# Fitting a minibinder to an SGNH/GDSL hydrolase

How can a binder cover exposed methionine, tyrosine and glycine while satisfying the charged groups around them? Burying nonpolar surface is favorable, but taking water from a charge is costly unless a partner replaces it. This site on an SGNH/GDSL hydrolase family protein from Veillonella montpellierensis poses that problem to a 69-residue minibinder, which meets it with two helices.

Target sequence: MRIVCIGDSLTHGYGVTFGSGWVELLSAAYEGRIQFVNVGIDGDTLEGMLYRVHRLITDADMVILMGGTNNVLMGRDATSCLTLLDRIIRVVQEEEIPLMVCLAPPIDGEIAEENGVLRDYNELVRHYCEDRHIHTIDFYHLIDTHRKKGEALYVGDVHVNERGHQYMANLAQAAIDAYGDLR

Starting binder: HIMTPEEERKERARKHAKKYLKSLGENFEKYLEKVKKSSGSEEEAKENKAEGDYFEEMFKYLIEELKKV

Backbone model:
């Protein structure tokens, strides 16, 4: 089974030791029974992901998609981000590949004001996916809950640390296991 | 002059776009080194072209974002 993880630096695992990003932690948790292909690109936008998605999914058995944080940081509104995400999702669905969509974790530190738009975007994505029976993985509420308890989960304003990545890997594993059971 | 919330968001977005442009440039340099080391196979040439087109589109996108004031 080959799962392709499409995203930005939050998928690539910027700011943590190699092997400590949530995609690599997933691979370790399944002991190689599932091949995870990390195609995260640092700083990538939904436009960039849309441009490359068709090439990336050719041999995928499942796609895990997370994008939009960099669009929000560049001042795009939630609706414009959803429009681009919809286009990416349609490419994956046209190929009849199972899809899970992640709701990106919160922004922290001095730029946390951007969370208003990110939260609105994540809620639009949640509603969009519910209407279309697309599974979501809610990294936003996961990380937001733990950070509000006082846990240090960031290596900067945007990038989660190794502990944050482990929380995300655990949630993603639970989502993948639940999908397999319902199949 | 006190900046409005809208003006502050635009300034932060401009700073982020400049940071992304630097990262894109560094990734483009790595791409150029990969092309130099390519074996010249048809598969590598096709993949290198697709990656080059990606960089071209992303540079165009970021240049347009940086022109907004």
């Amino acid at each position: 089974m080959r799962i392709v993880c499409i995203g930005d630096s939050l998928t690539h695992g910027y700011g943590v030791t190699f092997g400590s990003g949530w995609v690599e932690l997933l691979s370790a948790a399944y002991e190689g029974r599932i091949q995870f292909v990390n195609v995260g690109i640092d700083g990538d936008t939904l436009e960039g992901m849309l441009y490359r998605v068709h090439r990336l999914i050719t041999d995928a058995d499942m796609v895990i998609l997370m994008g939009g944080t960099n669009n929000v940081l560049m001042g795009r509104d939630a609706t414009s981000c959803l429009t681009l995400l919809d286009r990416i999702i349609r490419v994956v669905q046209e190929e009849e590949i199972p899809l899970m969509v992640c709701l990106a974790p919160p922004i922290d530190g001095e730029i946390a004001e951007e969370n208003g738009v990110l939260r609105d975007y994540n809620e639009l994505v949640r509603h969009y996916c519910e209407d279309r029976h697309i599974h979501t993985i809610d990294f936003y509420h996961l990380i937001d809950t733990h950070r509000k308890k006082g846990e240090a989960l960031y290596v900067g304003d945007v990038h989660v640390n190794e502990r944050g990545h482990q929380y995300m890997a655990n949630l993603a594993q639970a989502a993948i296991d639940a999908y397999g059971d319902l199949r | 002059h006190i900046m409005t919330p809208e003006e502050e968001r635009k300034e932060r977005a401009r700073k982020h776009a400049k940071k992304y442009l630097k990262s894109l440039g560094e990734n483009f340099e790595k791409y150029l080194e990969k092309v130099k080391k390519s074996s010249g196979s048809e598969e590598e040439a096709k993949e290198n072209k697709a990656e080059g087109d990606y960089f071209e589109e992303m540079f165009k996108y970021l240049i347009e974002e940086l022109k907004k004031v």

All structures and binding effects here are a model's presumably reasonable estimates, and none is measured. Each step mutates the reference, meaning the best binder so far, and is compared with it.

## Step 1: Y54→H

Problem: Binder Y54, on helix 2, lies against target I41, G48, Y51 and R52 and hydrogen-bonds to D44. Gain, loss or no change from Y54→H?

Solution: A large predicted loss, with no reliable bound arrangement. The smaller ring probably cannot provide both the packing and the reach to D44.

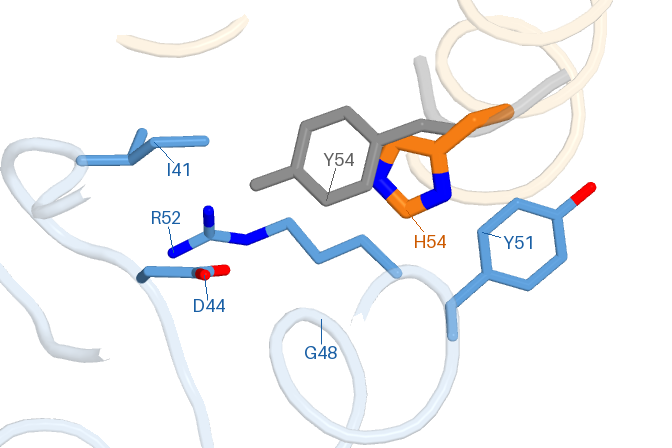
Y54→H overlaid on the reference pose, with the old side chain gray, the new one orange, and target I41, D44, G48, Y51 and R52 blue. Dashes in these pictures mark polar contacts in a single prediction; the text follows the consensus of the predictions, so the two can differ.

## Step 2: R12→K

Problem: Binder R12, on helix 1, forms a salt bridge with target E114. Is binding preserved with R12→K?

Solution: No, predicted binding is reduced, and the placement is uncertain. Lysine keeps the charge, so arginine's reach or forked tip may matter.

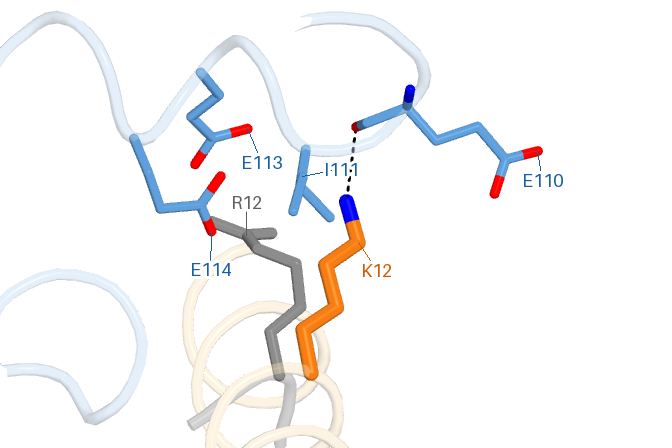
R12→K with target E110, I111, E113 and E114.

## Step 3: M58→Y

Problem: Binder M58, on helix 2, rests on target E47 and G48. Is M58→Y an improvement or a regression?

Solution: A large predicted regression. No convincing complex emerges, perhaps because a rigid ring fits poorly so near the target helix.

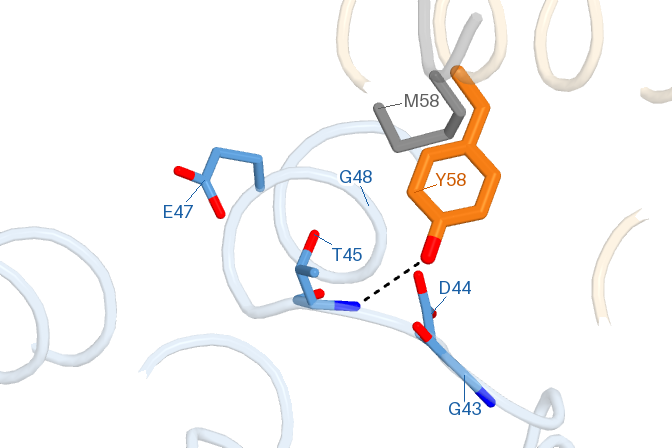
M58→Y with target D44, T45, E47 and G48.

## Step 4: R9→N

Problem: Binder R9, on helix 1, only grazes target E114. Say we introduce R9→N: gain, loss or no real change?

Solution: A predicted loss, with no dependable pose. So faint a contact explains little, though longer-range attraction to the glutamate may contribute.

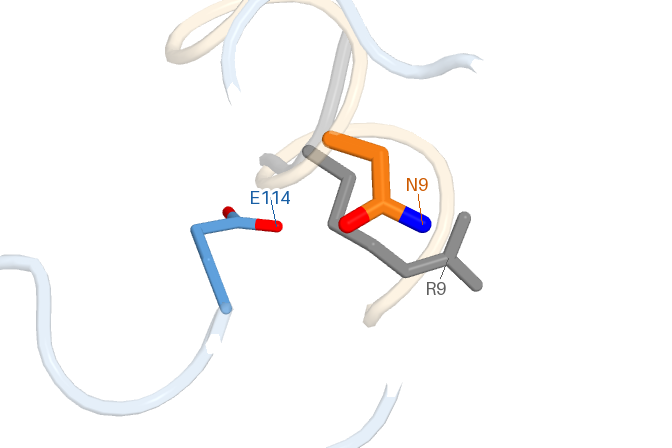
R9→N overlaid on the reference pose, with target E114.

## Step 5: Y54→M

Problem: Binder Y54 bonds to target D44 amid I41, G48, Y51 and R52. Does Y54→M tend to improve or spoil binding?

Solution: It is predicted to spoil it badly, leaving the contacts unresolved. Methionine lacks both ring and hydroxyl, suggesting that hydrophobicity alone is insufficient.

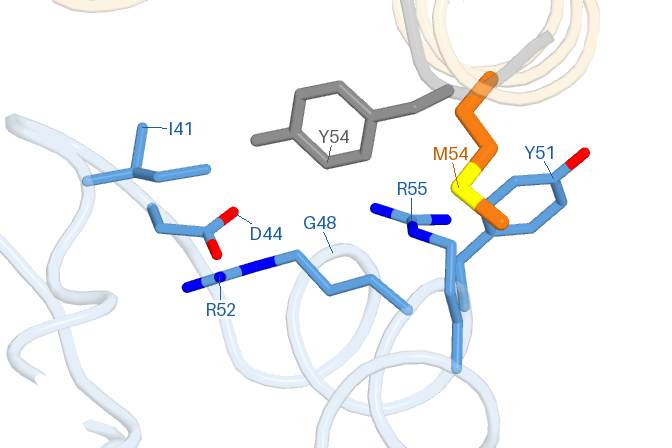
Y54→M overlaid on the reference pose, with target I41, D44, G48, Y51 and R52.

## Step 6: R9→L

Problem: Binder R9 sits at the fringe of target E114. Gain, loss or no change from R9→L?

Solution: A large computed loss, without a trustworthy pose. Leucine fares worse than asparagine, hinting that this position prefers polar groups.

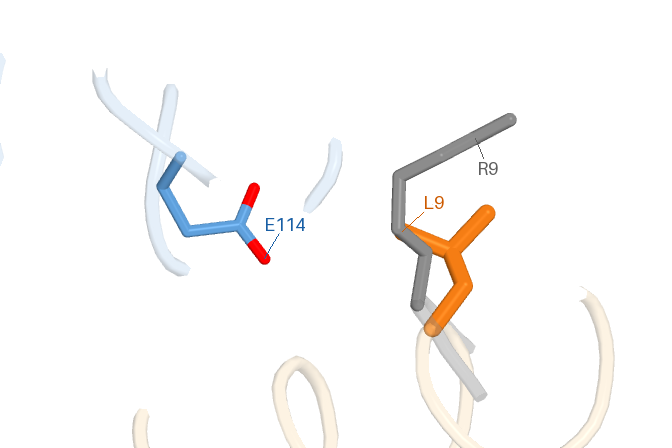
R9→L overlaid on the reference pose, with target E114.

## Step 7: H16→Y/Y54→S

Problem: Binder H16, on helix 1, hydrogen-bonds to target N70 and touches L73 and M74, while binder Y54 covers the patch around target G48. Is binding preserved with H16→Y/Y54→S?

Solution: No, it is predicted to fall, and the geometry is unclear. Serine presumably gives up the ring's packing, but neither mutation is tested alone.

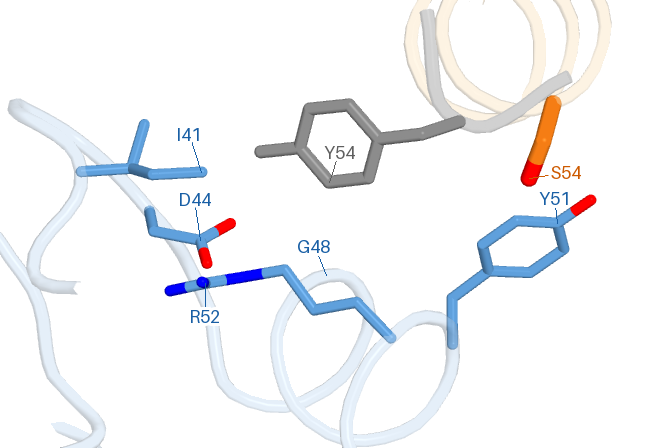
Y54→S overlaid on the reference pose, with target I41, D44, G48, Y51 and R52.

## Step 8: A13→L

Problem: Binder A13, on helix 1, sits against target M74. Is A13→L an improvement or a regression?

Solution: A predicted regression, with no settled placement. The space beside M74 may admit little more than a methyl group.

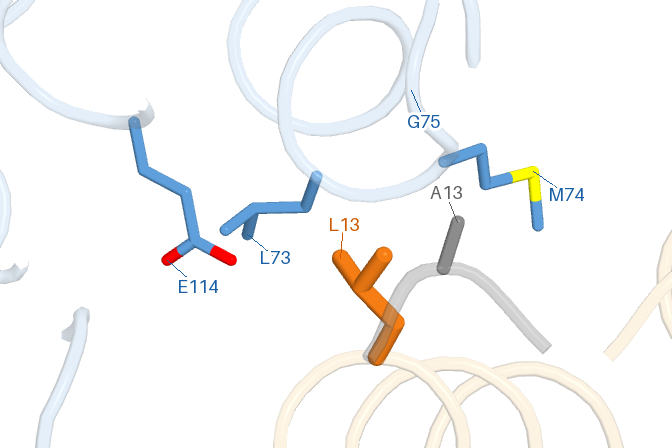
A13→L with target L73, M74, G75 and E114.

## Step 9: R12→M/A13→L

Problem: Binder R12 pairs with target E114, and binder A13 touches target M74. Say we build R12→M/A13→L: gain, loss or no real change?

Solution: A large predicted loss, with no credible pose. It exceeds that of A13→L alone, plausibly because the salt bridge goes too.

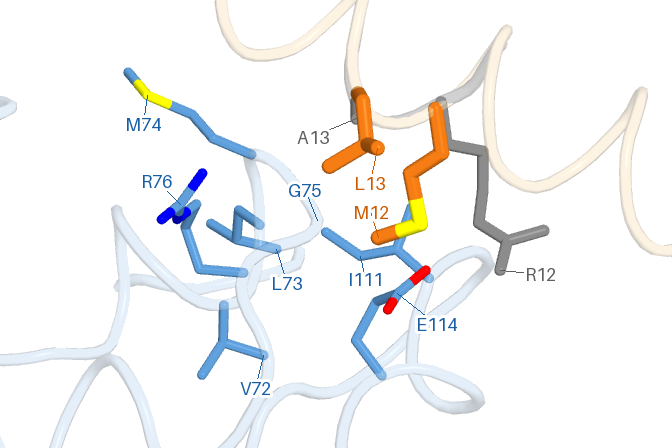
R12→M/A13→L overlaid on the reference pose, with target L73, M74, I111 and E114.

## Step 10: M58→L

Problem: Binder M58 contacts target E47 and G48. Does M58→L tend to improve or spoil binding?

Solution: It is expected to spoil it severely, and the new contacts are uncertain. Leucine is similar in size and hydrophobicity, so its branching may be the obstacle.

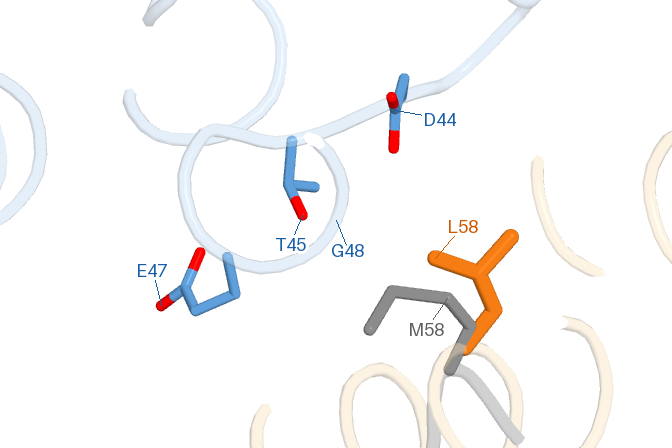
M58→L with target D44, T45, E47 and G48.

## Step 11: Y20→M

Problem: Binder Y20, on helix 1, leans on target G43 and M74. Gain, loss or no change from Y20→M?

Solution: A large predicted gain, making this the reference. M20 meets target N70 and M74. Binder R9 gains packing against target G75 and E114 and a hydrogen bond to the G75 backbone, while binder H16 leaves target M74. A flexible chain may let helix 1 settle better than the ring does.

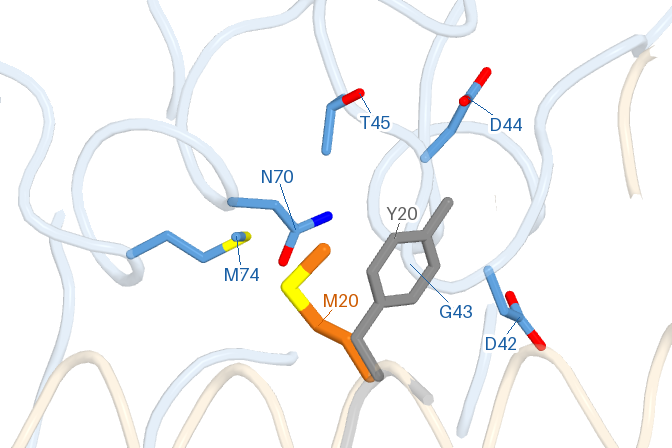
Y20→M with target G43, N70 and M74.

## Step 12: M58→L

Problem: Binder M58 now only brushes target D44, T45 and G48. Is binding preserved with M58→L in this setting?

Solution: No, predicted binding drops sharply, with no reliable pose. Those light contacts hardly explain it; methionine might also support the binder's own packing.

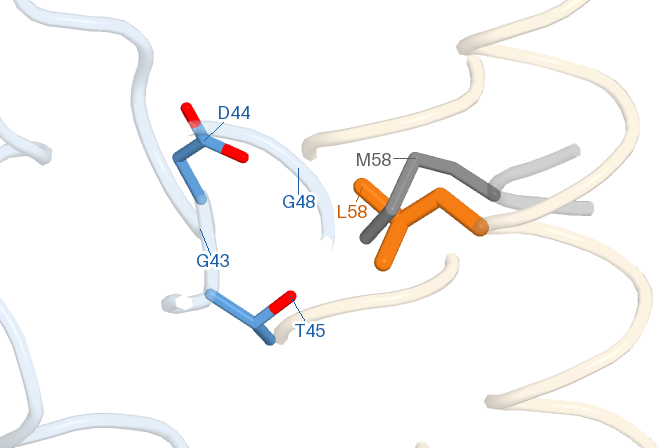
M58→L with target G43, D44, T45 and G48.

## Step 13: H16→E/E65→L

Problem: Binder H16 bonds to target N70 and touches L73, while binder E65, on helix 2, forms a salt bridge with target R76. Is H16→E/E65→L an improvement or a regression?

Solution: A large predicted regression, with the complex poorly defined. Leucine cannot keep the salt bridge, and glutamate may sit badly beside L73; either could be responsible.

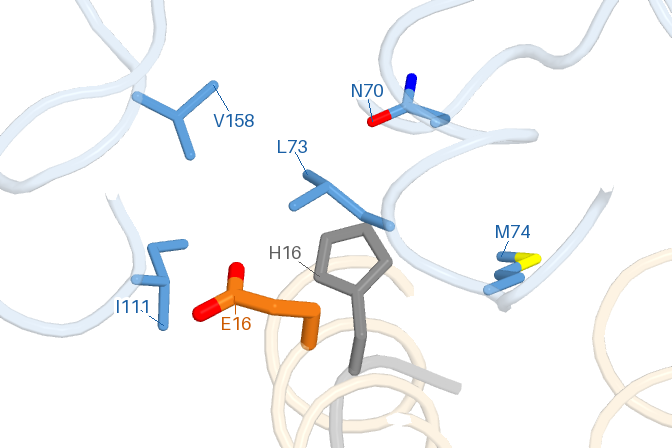
H16→E with target N70, L73 and M74.

## Step 14: E57→F

Problem: Binder E57, on helix 2, lies against target Y51. Say we introduce E57→F: gain, loss or no real change?

Solution: A predicted gain, carried into the reference. F57 contacts target E47 as well as Y51, although binder N27 loses its hydrogen bond to the target D42 backbone. The ring probably improves packing while removing a negative charge near E47.

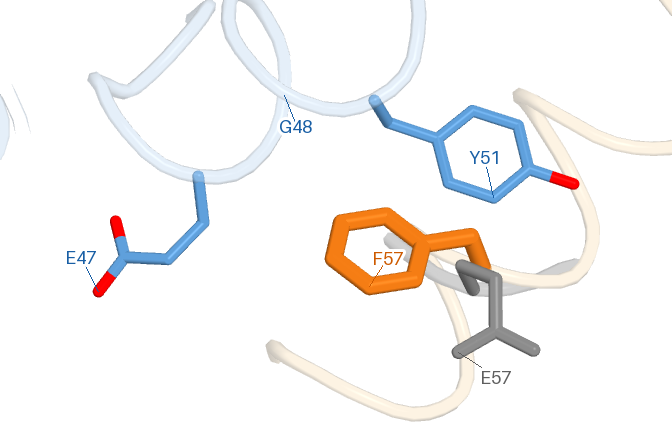
E57→F with target E47, G48 and Y51.

## Step 15: R9→T

Problem: Binder R9 now skims target G75, R76, E114 and V117. Does R9→T tend to improve or spoil binding?

Solution: It seems to do neither in the prediction, so R9 stays. T9 hydrogen-bonds to target E113, while binder R12 loses a salt bridge to that residue. The two effects may cancel.

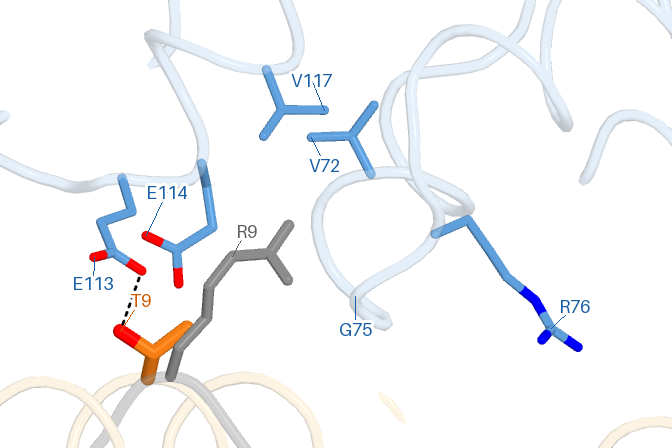
R9→T with target G75, R76, E113, E114 and V117.

## Step 16: N27→Q/Y61→H

Problem: Binder N27, on helix 1, scarcely reaches target D42. Binder Y61, on helix 2, contacts target T45, E47 and M74, hydrogen-bonding to E47. Gain, loss or no change from N27→Q/Y61→H?

Solution: A predicted gain, and both mutations join the reference. Q27 hydrogen-bonds to the D42 backbone, and H61 to T45 and E47. Binder R9 adds a salt bridge with target E113, and binder M20 reaches target G43. Glutamine's length and histidine's two ring nitrogens may both help, but their shares cannot be separated.

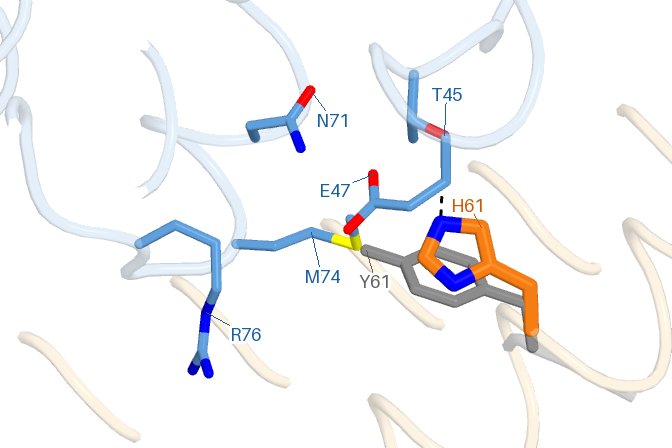
Y61→H with target T45, E47 and M74.

## Step 17: F57→L/E65→D

Problem: Binder F57 covers target E47, G48 and Y51. Binder E65 touches target M74 and pairs with R76, close to the like-charged E47. Is binding preserved with F57→L/E65→D?

Solution: No, predicted binding is greatly reduced. L57 retains only Y51, whereas D65 keeps M74 and R76. Binder H61 also loses target T45, and binder R9 stops packing against target E113. Lost ring coverage is a plausible cause, though neither mutation is isolated.

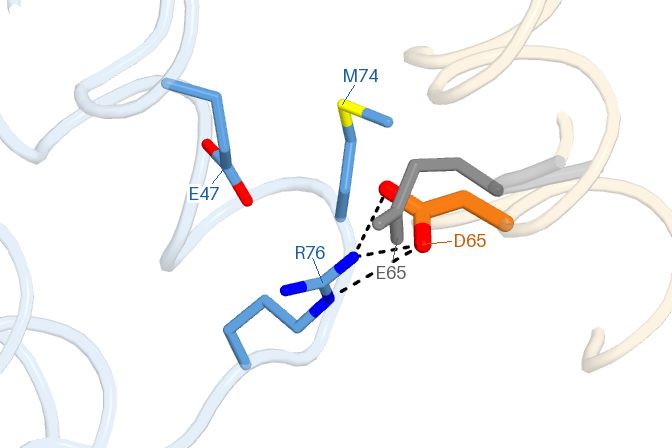
E65→D with target E47, M74 and R76.

## What this target wants

The best design carries Y20→M/N27→Q/E57→F/Y61→H. It is predicted to bind far better than the start, with a confidently modelled interface.

Final binder: HIMTPEEERKERARKHAKKMLKSLGEQFEKYLEKVKKSSGSEEEAKENKAEGDYFEFMFKHLIEELKKV

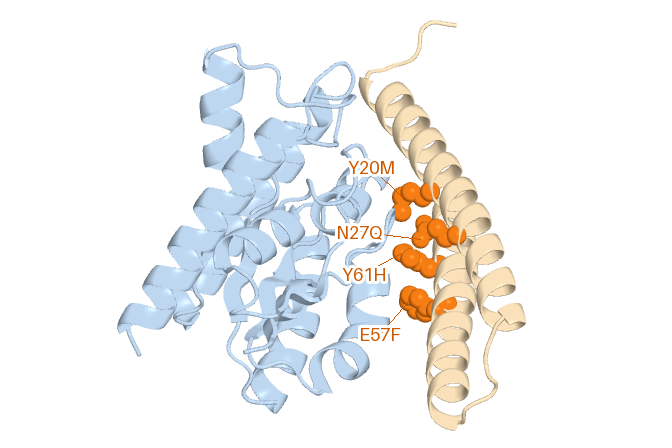
The final complex, with the target pale blue, the binder pale orange and side chains that differ from the start as orange spheres.

On binder helix 1, the predictions favor small A13 and flexible M20 against target M74, and arginine at position 12 facing target E114. Binder H16 and Q27 supply hydrogen bonds to target N70 and D42, though neither position is varied alone. Position 9 suits arginine and, in a later reference, tolerates threonine.

On helix 2, they favor aromatic Y54 and F57 over target G48 and Y51, with the Y54 hydrogen bond to target D44, and slender, unbranched M58. Binder H61 and E65 offer polar partners to target T45, E47 and R76, with support only from paired mutations.

The predictions argue against leucine or asparagine at binder position 9, lysine at 12, extra bulk at 13, replacing tyrosine at 54, and a ring or branch at 58, even where the swap looks conservative.